Q: The target is a DUF29 family protein from Duganella, with this sequence: MNDLYQSDYYVWAHRQAGLLRAGSFEQLDLEHLAAEVLDLAQQQRNELRWHVNQLLHYFLKSALYPERVSGRWLGKLYRHRRWIRKLVHEMPTMAPLLDGYINTAYAKATERLTAKARLPRSAFPEQLAHTKEHLLEQDFMPWTIISPTSTKPTR

The starting minibinder is: MTEDQADAIVTKMLEVLFAAGLSREEVRAIFEDAVESVPDPESRAAMREIFEDELDQVEDFIRGRRR

This is the structural model for those sequences.
């Protein structure tokens, strides 16, 4: 049996599309087609996760370095908040995924920022102090809530 | 160039290069060569800031999307 799905995915995909258009349903590779359709949903989850990761990164950077906030960082907050709201509105069954993605994004962002700034992990709370609503609110600015965790002077 | 344009260019460059399987070192070398050809010093500085902000995140995303 020639397993085209494994050996030449490009040719497999075009063949399946041709069979669909021709109505040759009994020749369809139903198992792999069903998996591919579910992968479209995976792509949407990956996109949501990307926007959450980006949002947490710039949210925490803006809270840590309010004096460095720029139009670009503000644009990142605006765009990623908008995309998250859009994706959840269009696909509301993804809304329960947000808490897990936020927790993972917070952990990743704090890891990067502690390494880059050479801060101890204790400079950040164990869990994100802000509510999901604050994180996602279009007009909420991160520096209005986070208190400085260190008083070390900067030159 | 505007900051939004610089962000789009640098982010897309990172996506394409990591998707092509290049190492972090190879990606950095290509970026540095490309950014040195940009004549405006403010644009170069903006692109470098964006590169350092996005490098880890784009790498993680692209590699995490592929298994």
């Amino acid at each position: 049996m020639n397993d085209l799905y494994q050996s030449d995915y490009y040719v497999w995909a075009h063949r399946q599309a041709g069979l669909l258009r021709a109505g040759s349903f009994e020749q369809l590779d139903l198992e792999h087609l069903a998996a591919e359709v579910l992968d479209l949903a995976q792509q949407q989850r990956n996109e949501l996760r990307w926007h959450v990761n980006q949002l947490l990164h710039y949210f925490l950077k803006s809270a840590l370095y309010p004096e460095r906030v720029s139009g670009r960082w503000l644009g990142k907050l605006y765009r990623h908040r908008r995309w998250i709201r859009k994706l959840v509105h269009e696909m509301p069954t993804m809304a329960p995924l947000l808490d897990g993605y936020i927790n993972t994004a917070y952990a990743k962002a704090t890891e990067r920022l502690t390494a880059k700034a050479r801060l101890p992990r204790s400079a950040f709370p164990e869990q994100l102090a802000h509510t999901k609503e604050h994180l996602l609110e279009q007009d909420f600015m991160p520096w209005t809530i986070i208190s400085p965790t260190s008083t070390k002077p900067t030159r | 160039m505007t900051e939004d344009q610089a962000d789009a260019i640098v982010t897309k460059m990172l996506e394409v290069l990591f998707a092509a399987g290049l190492s972090r070192e190879e990606v950095r070398a290509i970026f540095e060569d490309a950014v040195e050809s940009v004549p405006d010093p403010e644009s170069r500085a903006a692109m470098r800031e964006i590169f350092e902000d996005e490098l880890d995140q784009v790498e993680d995303f692209i590699r995490g999307r592929r298994r």

A: All structures and binding outcomes here are computed predictions, not measurements.

Q: The first trial makes the binder mutations Glu54Asp and Phe61Ala in helix 3. Glu54 hydrogen-bonds to target Gln54 and Tyr58 and forms a salt bridge with Lys76, while Phe61 rests on target Asn46 and Trp50. How does the variant stack up against the start?

A: Far behind in predicted binding, with no reliable pose. Shortening the acid and removing the ring could each be costly.

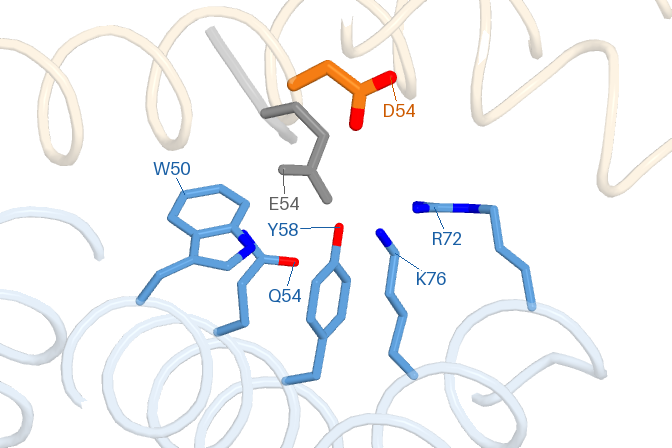
Glu54Asp is overlaid on the earlier pose, old side chain gray and new orange, with target Gln54, Tyr58 and Lys76 in blue. These views use one predicted model apiece and draw its polar contacts as dashes; a bond that most other predictions lack is treated as absent in the text.

Q: Binder Asp53, in helix 3, lies against target Tyr58 and pairs with Lys61 and Arg72. Does Asp53Tyr qualify as an improvement?

A: It doesn't; predicted binding falls sharply, and no dependable pose emerges. A bulky, neutral ring probably suits these positive neighbors poorly.

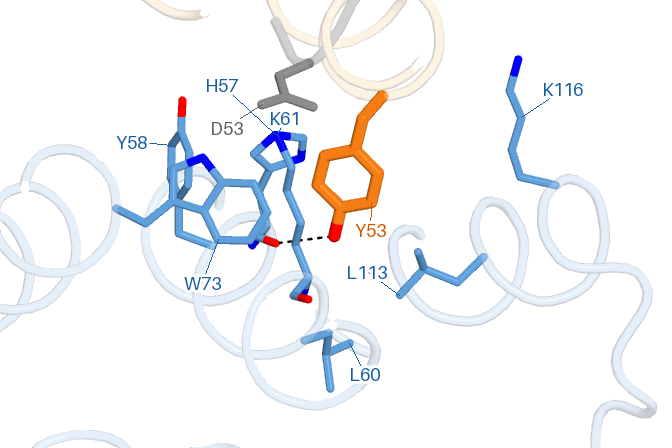
Asp53Tyr is shown with target His57, Tyr58 and Lys61.

Q: In binder helix 1, Glu3 touches target Arg72, and Asp7 pairs with target Arg72 and Lys76. After Glu3Lys and Asp7Gly, does the binder attach better?

A: No, it is predicted to attach far less well, and its placement is uncertain. Lysine may repel this basic patch, while glycine removes an acid and may loosen the helix.

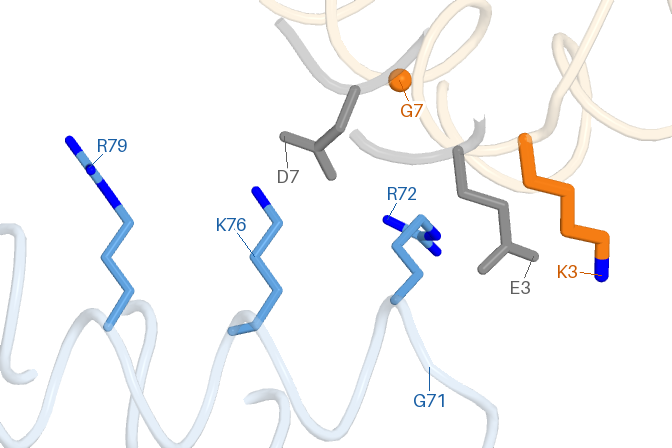
Asp7Gly and Glu3Lys appear beside target Arg72 and Lys76.

Q: Binder Val58 and Phe61 both lean on target Trp50, and Phe61 also on target Asn46. How does Val58Thr with Phe61Tyr compare?

A: Far ahead in predicted binding, so it becomes the working design. Tyr61 keeps the ring's packing and adds hydrogen bonds to target Glu47 and, through its backbone, Asn46. Thr58 only grazes target Trp50. The tyrosine hydroxyl plausibly helps, though neither mutation is tested alone. Binder Asp56 and Asp60 also gain salt bridges to target Arg112 and Arg49, respectively.

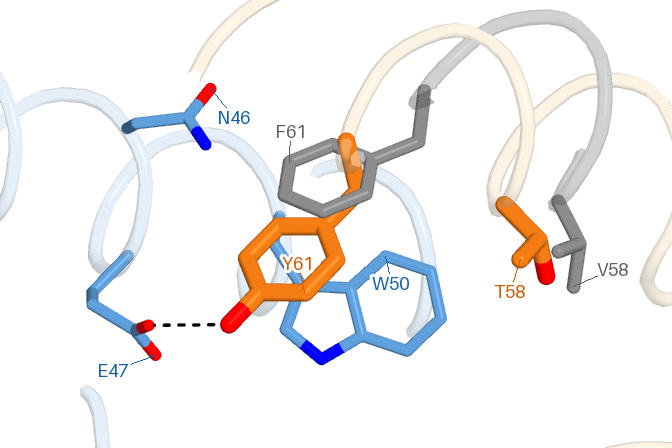
Phe61Tyr and Val58Thr are drawn with target Asn46, Glu47 and Trp50.

Q: Next come Glu49Asn, Glu52Gln, Asp53Tyr and Gln57His in helix 3. Glu49 pairs with target Lys61 and Arg68, Glu52 brushes target Lys116, and Asp53 bridges target Lys61 and Arg72. Gln57 hydrogen-bonds to target Gln54. Does this set make the cut?

A: It doesn't; modeled binding drops steeply, without a trustworthy pose. Losing acids that face a basic surface is a likely cause, and Asp53Tyr is damaging even alone.

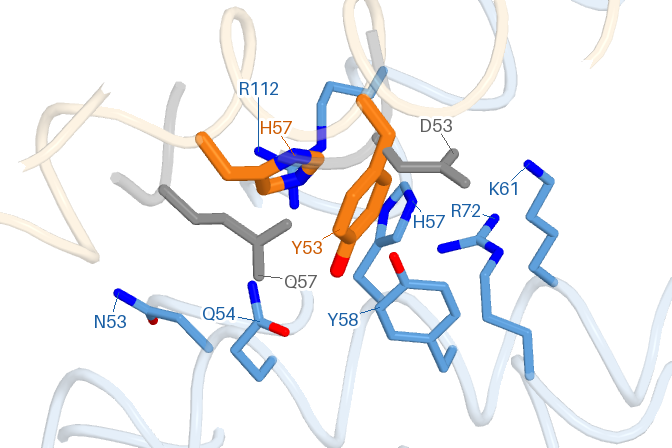
Asp53Tyr and Gln57His are overlaid on the earlier pose near target Gln54, His57 and Lys61.

Q: Besides bonding to target Gln54, binder Gln57 packs against target Trp50, Asn53, His57 and Arg112. Does Gln57Met make the binder attach better?

A: Yes, it is predicted to attach better, and Met57 joins the working design. It lies against target Asn53, Gln54 and His57 without the old hydrogen bonds. A long, nonpolar side chain may cover this surface at a lower cost in shedding water.

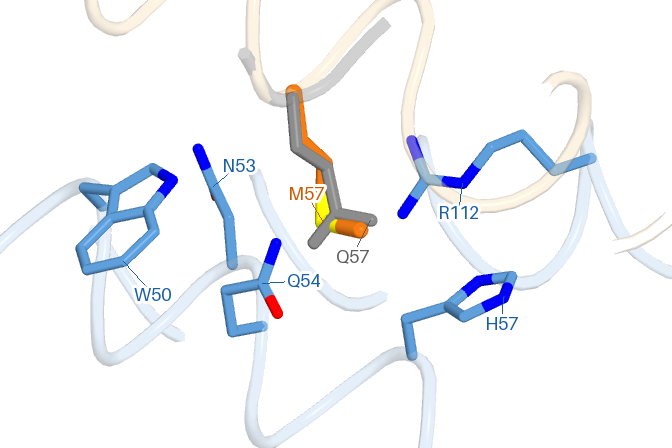
Gln57Met is shown among target Asn53, Gln54 and His57.

Q: Binder Asp4, in helix 1, skims target Arg72, and binder Arg65, in the tail, skims target Asn46. Where does Asp4Ala with Arg65Ala stand against the working design?

A: Far behind, by prediction. Ala4 has no stable contact, and Ala65 still skims target Asn46. Elsewhere, binder Tyr61 loses its hydrogen bond to target Glu47, and binder Asp56 its bridge to target Arg112. The mutated residues' own contacts don't explain so large a drop.

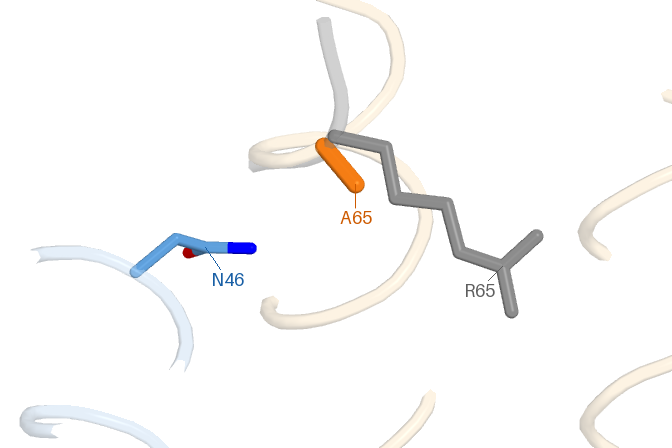
Arg65Ala appears with target Asn46.

Q: Binder Met57 covers target Asn53, Gln54 and His57. Does Met57Asn count as a gain?

A: It doesn't; computed binding goes down. Asn57 hydrogen-bonds to target Gln54, Arg112 and the Asn53 backbone, but stops packing against Gln54 and His57. Coverage seems to matter more here than polar bonds.

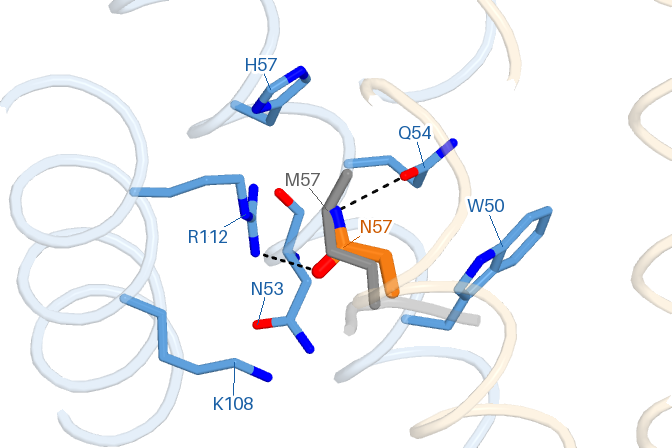
Met57Asn is drawn with target Asn53, Gln54, His57 and Arg112.

Q: Binder Asp7 pairs with target Arg72 and Lys76, Asp56 with target Arg112, and Asp60 with target Arg49, while the tail's Arg66 has no steady partner. Is attachment better after Asp7Glu, Asp56Met, Asp60His and Arg66Phe?

A: No, it is expected to be much weaker, and the pose is unresolved. Removing acids that face arginines may contribute, but no single mutation can be blamed.

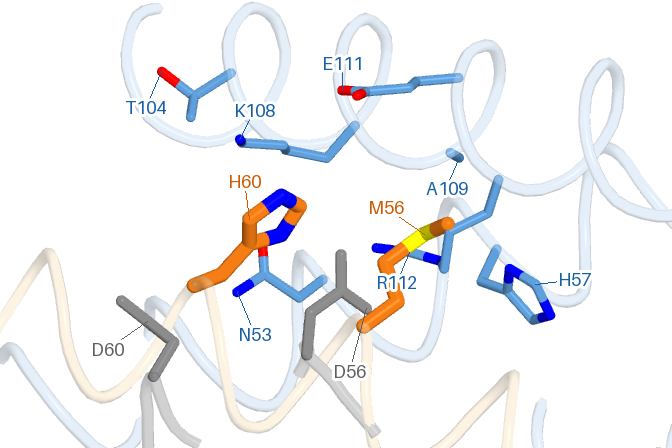
Asp60His and Asp56Met are overlaid on the earlier pose near target Asn53, Lys108 and Arg112.

Q: Asp56Pro replaces the helix 3 acid that pairs with target Arg112. How does it stack up?

A: Behind the working design in predicted binding. Pro56 touches target Arg112 but cannot form the salt bridge. Proline also lacks the backbone hydrogen that a helix uses, so it may distort helix 3.

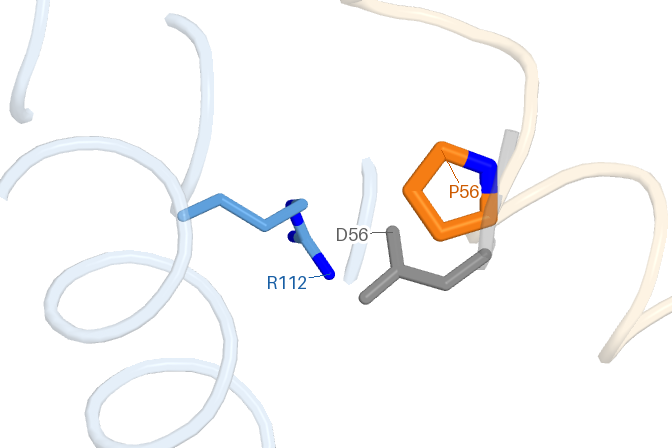
Asp56Pro is shown beside target Arg112.

Q: Binder Ile50 rests on target Arg72, and Met57 on target Asn53, Gln54 and His57. Binder Gly64 grazes target Asn46 and Arg49, and binder Arg66 is unpartnered. Do Ile50Thr, Met57Gly, Gly64Ser and Arg66Leu together qualify?

A: They don't; predicted binding falls a long way. Gly57 offers only a backbone hydrogen bond to target Trp50. Thr50 brushes target Arg72, Ser64 brushes target Asn46, and Leu66 finds no lasting contact. Losing methionine's packing is a plausible cause, though it isn't isolated.

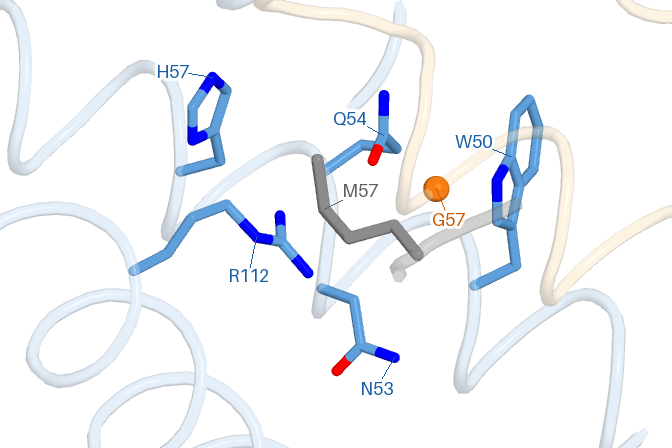
Met57Gly appears with target Trp50, Asn53, Gln54 and His57.

Q: Binder Glu3, Ile50 and, faintly, Asp4 touch target Arg72. Glu3 also hydrogen-bonds to target Ser70, and binder Asp60 pairs with target Arg49. Does the binder hold on better with Glu3Ala, Asp4Gln, Ile50Phe and Asp60Ser?

A: No, its modeled hold is far weaker, with no convincing pose. Lost negative charge or crowding by phenylalanine could be responsible.

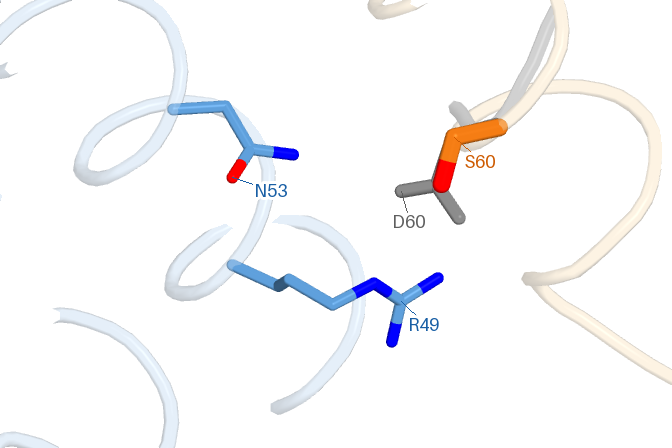
Asp60Ser is overlaid on the earlier pose beside target Arg49 and Asn53.

Q: Binder Lys12, in helix 1, and Thr58 have no steady target contact. Binder Glu52 skims target Arg112 and Lys116, and Asp60 pairs with target Arg49. How does a variant with Lys12Gly, Glu52Asp, Thr58Leu and Asp60Glu compare?

A: Ahead in predicted binding, so all four enter the working design. Asp52 pairs with target Lys116, Leu58 packs against target Trp50, and Glu60 keeps target Arg49 while reaching Lys108 and Asn53. Gly12 stays out of contact. Binder Arg66 gains a bridge to target Asp39, while binder Asp56 loses its bridge to target Arg112. The longer reach of leucine and glutamate may help, but the credit belongs to the set.

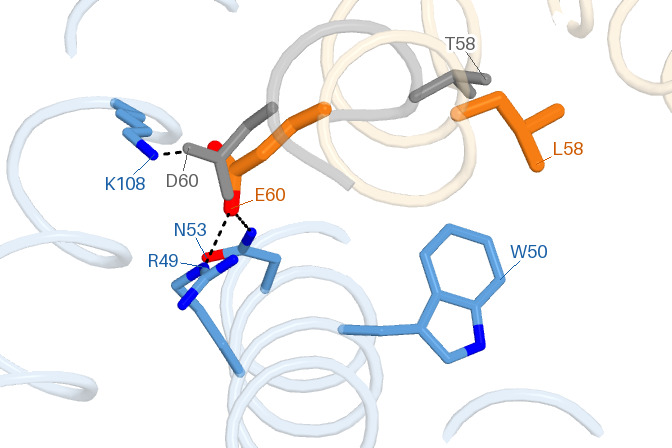
Asp60Glu and Thr58Leu are drawn with target Arg49, Trp50, Asn53 and Lys108.

Q: Binder Met57 now touches target Trp50 as well as Asn53, Gln54 and His57. Does Met57Thr earn a place?

A: It doesn't; computed binding drops sharply. Thr57 touches target Asn53 and hydrogen-bonds to Gln54, but no longer packs against Trp50 or His57. It is probably too short to span the patch.

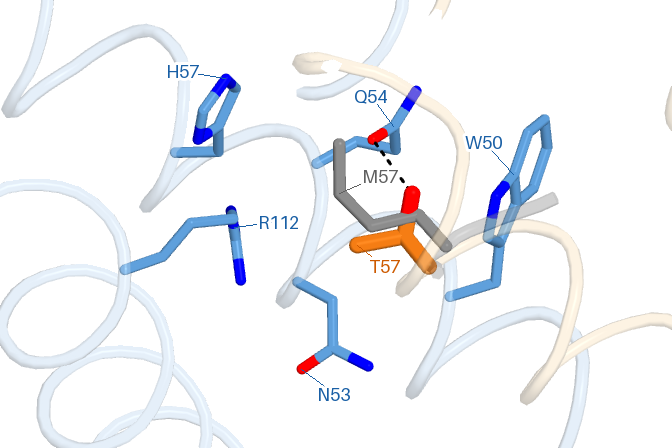
Met57Thr is shown among target Trp50, Asn53, Gln54 and His57.

Q: Binder Ile50 lies against target Arg72. With Ile50Thr alone, does the binder attach better?

A: No, predicted attachment is about as before, so Ile50 stays. Thr50 only grazes target Arg72, and binder Asp56 regains its bridge to target Arg112. Either isoleucine's packing matters little or shifts elsewhere compensate.

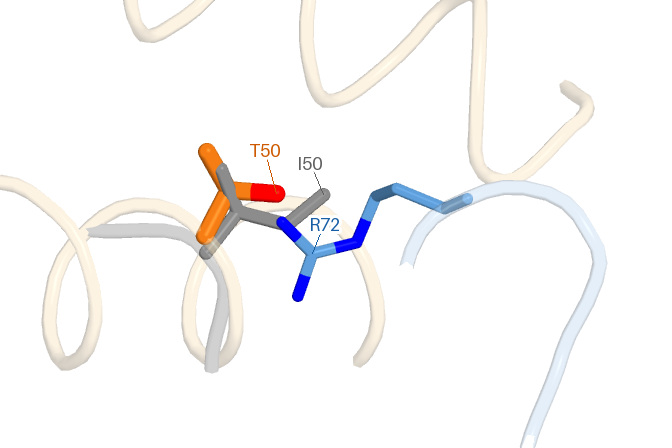
Ile50Thr appears beside target Arg72.

Q: Binder Met57 spans target Trp50, Asn53, Gln54 and His57, and Gly64, late in helix 3, brushes target Asn46. Where does Met57Asn with Gly64Ser stand?

A: Far behind the working design, by prediction. Ser64 hydrogen-bonds to target Asn46, and Asn57 to target Gln54 and Lys108. However, position 57 stops packing against target Trp50 and His57, and binder Glu60 and Tyr61 lose hydrogen bonds to target Asn53 and Asn46, respectively. The new polar bonds apparently cannot make up for this.

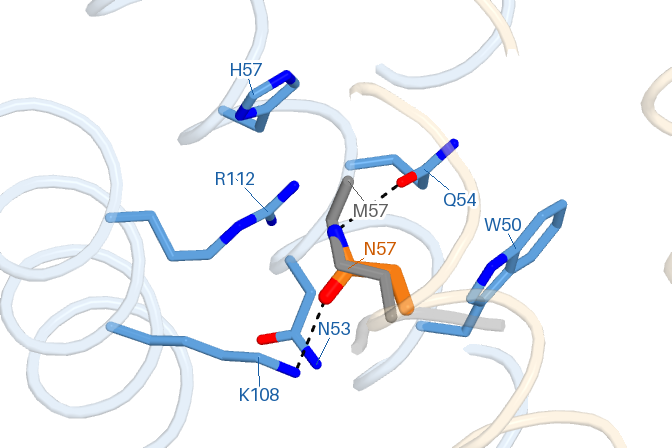
Met57Asn is drawn with target Trp50, Gln54, His57 and Lys108.

Q: Binder Glu49 pairs with target Lys61 and Arg68, and Ile50 rests on target Arg72. Does Glu49Lys with Ile50Val qualify?

A: It doesn't; predicted binding falls steeply, leaving no reliable pose. Since position 50 tolerates threonine, repulsion from the reversed charge is the likelier cause.

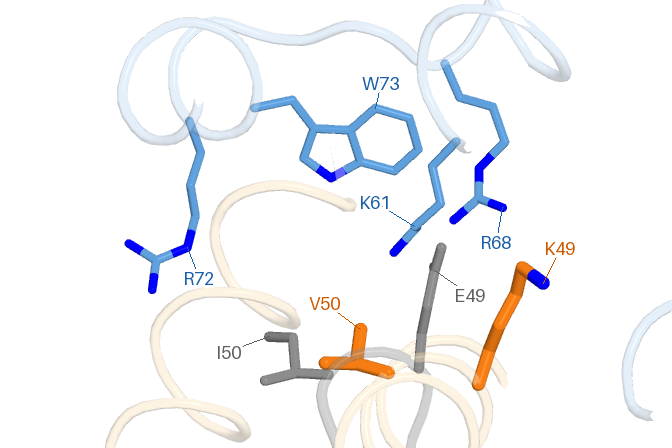
Glu49Lys and Ile50Val are shown with target Lys61, Arg68 and Arg72.

Q: Which design comes out best overall?

A: The one carrying Lys12Gly, Glu52Asp, Gln57Met, Val58Leu, Asp60Glu and Phe61Tyr, which is predicted to bind far better than the start and has a confidently modeled interface: MTEDQADAIVTGMLEVLFAAGLSREEVRAIFEDAVESVPDPESRAAMREIFDDELDMLEEYIRGRRR

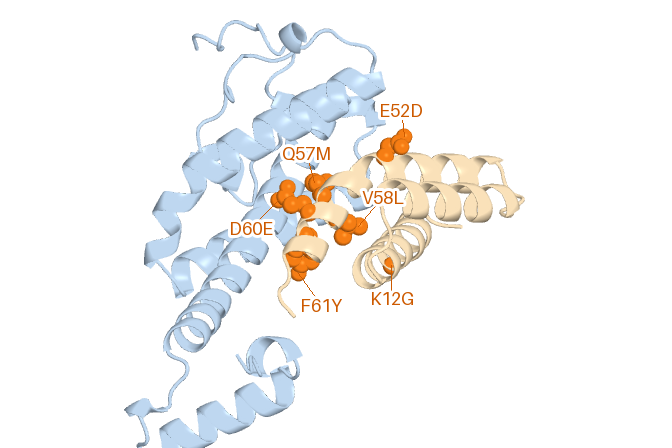
The final complex shows the target in pale blue and the binder in pale orange, with side chains changed from the start as orange spheres.

Q: What does this target want from a binder?

A: The predictions favor acids facing its lysines and arginines: binder Asp7 and Glu54 at target Lys76, Glu49 and Asp53 at target Lys61, Asp52 at target Lys116, and Glu60 at target Arg49 and Lys108. Around target Trp50, they favor a long, nonpolar side chain at binder position 57, along with aliphatic Leu58 and aromatic Tyr61, which also bonds to target Glu47. Of the gains, only Met57 is isolated.

They disfavor short side chains at binder position 57, even those adding hydrogen bonds, as well as tyrosine at 53 and proline at 56. Combinations that remove or reverse the binder's interface acids also fare poorly.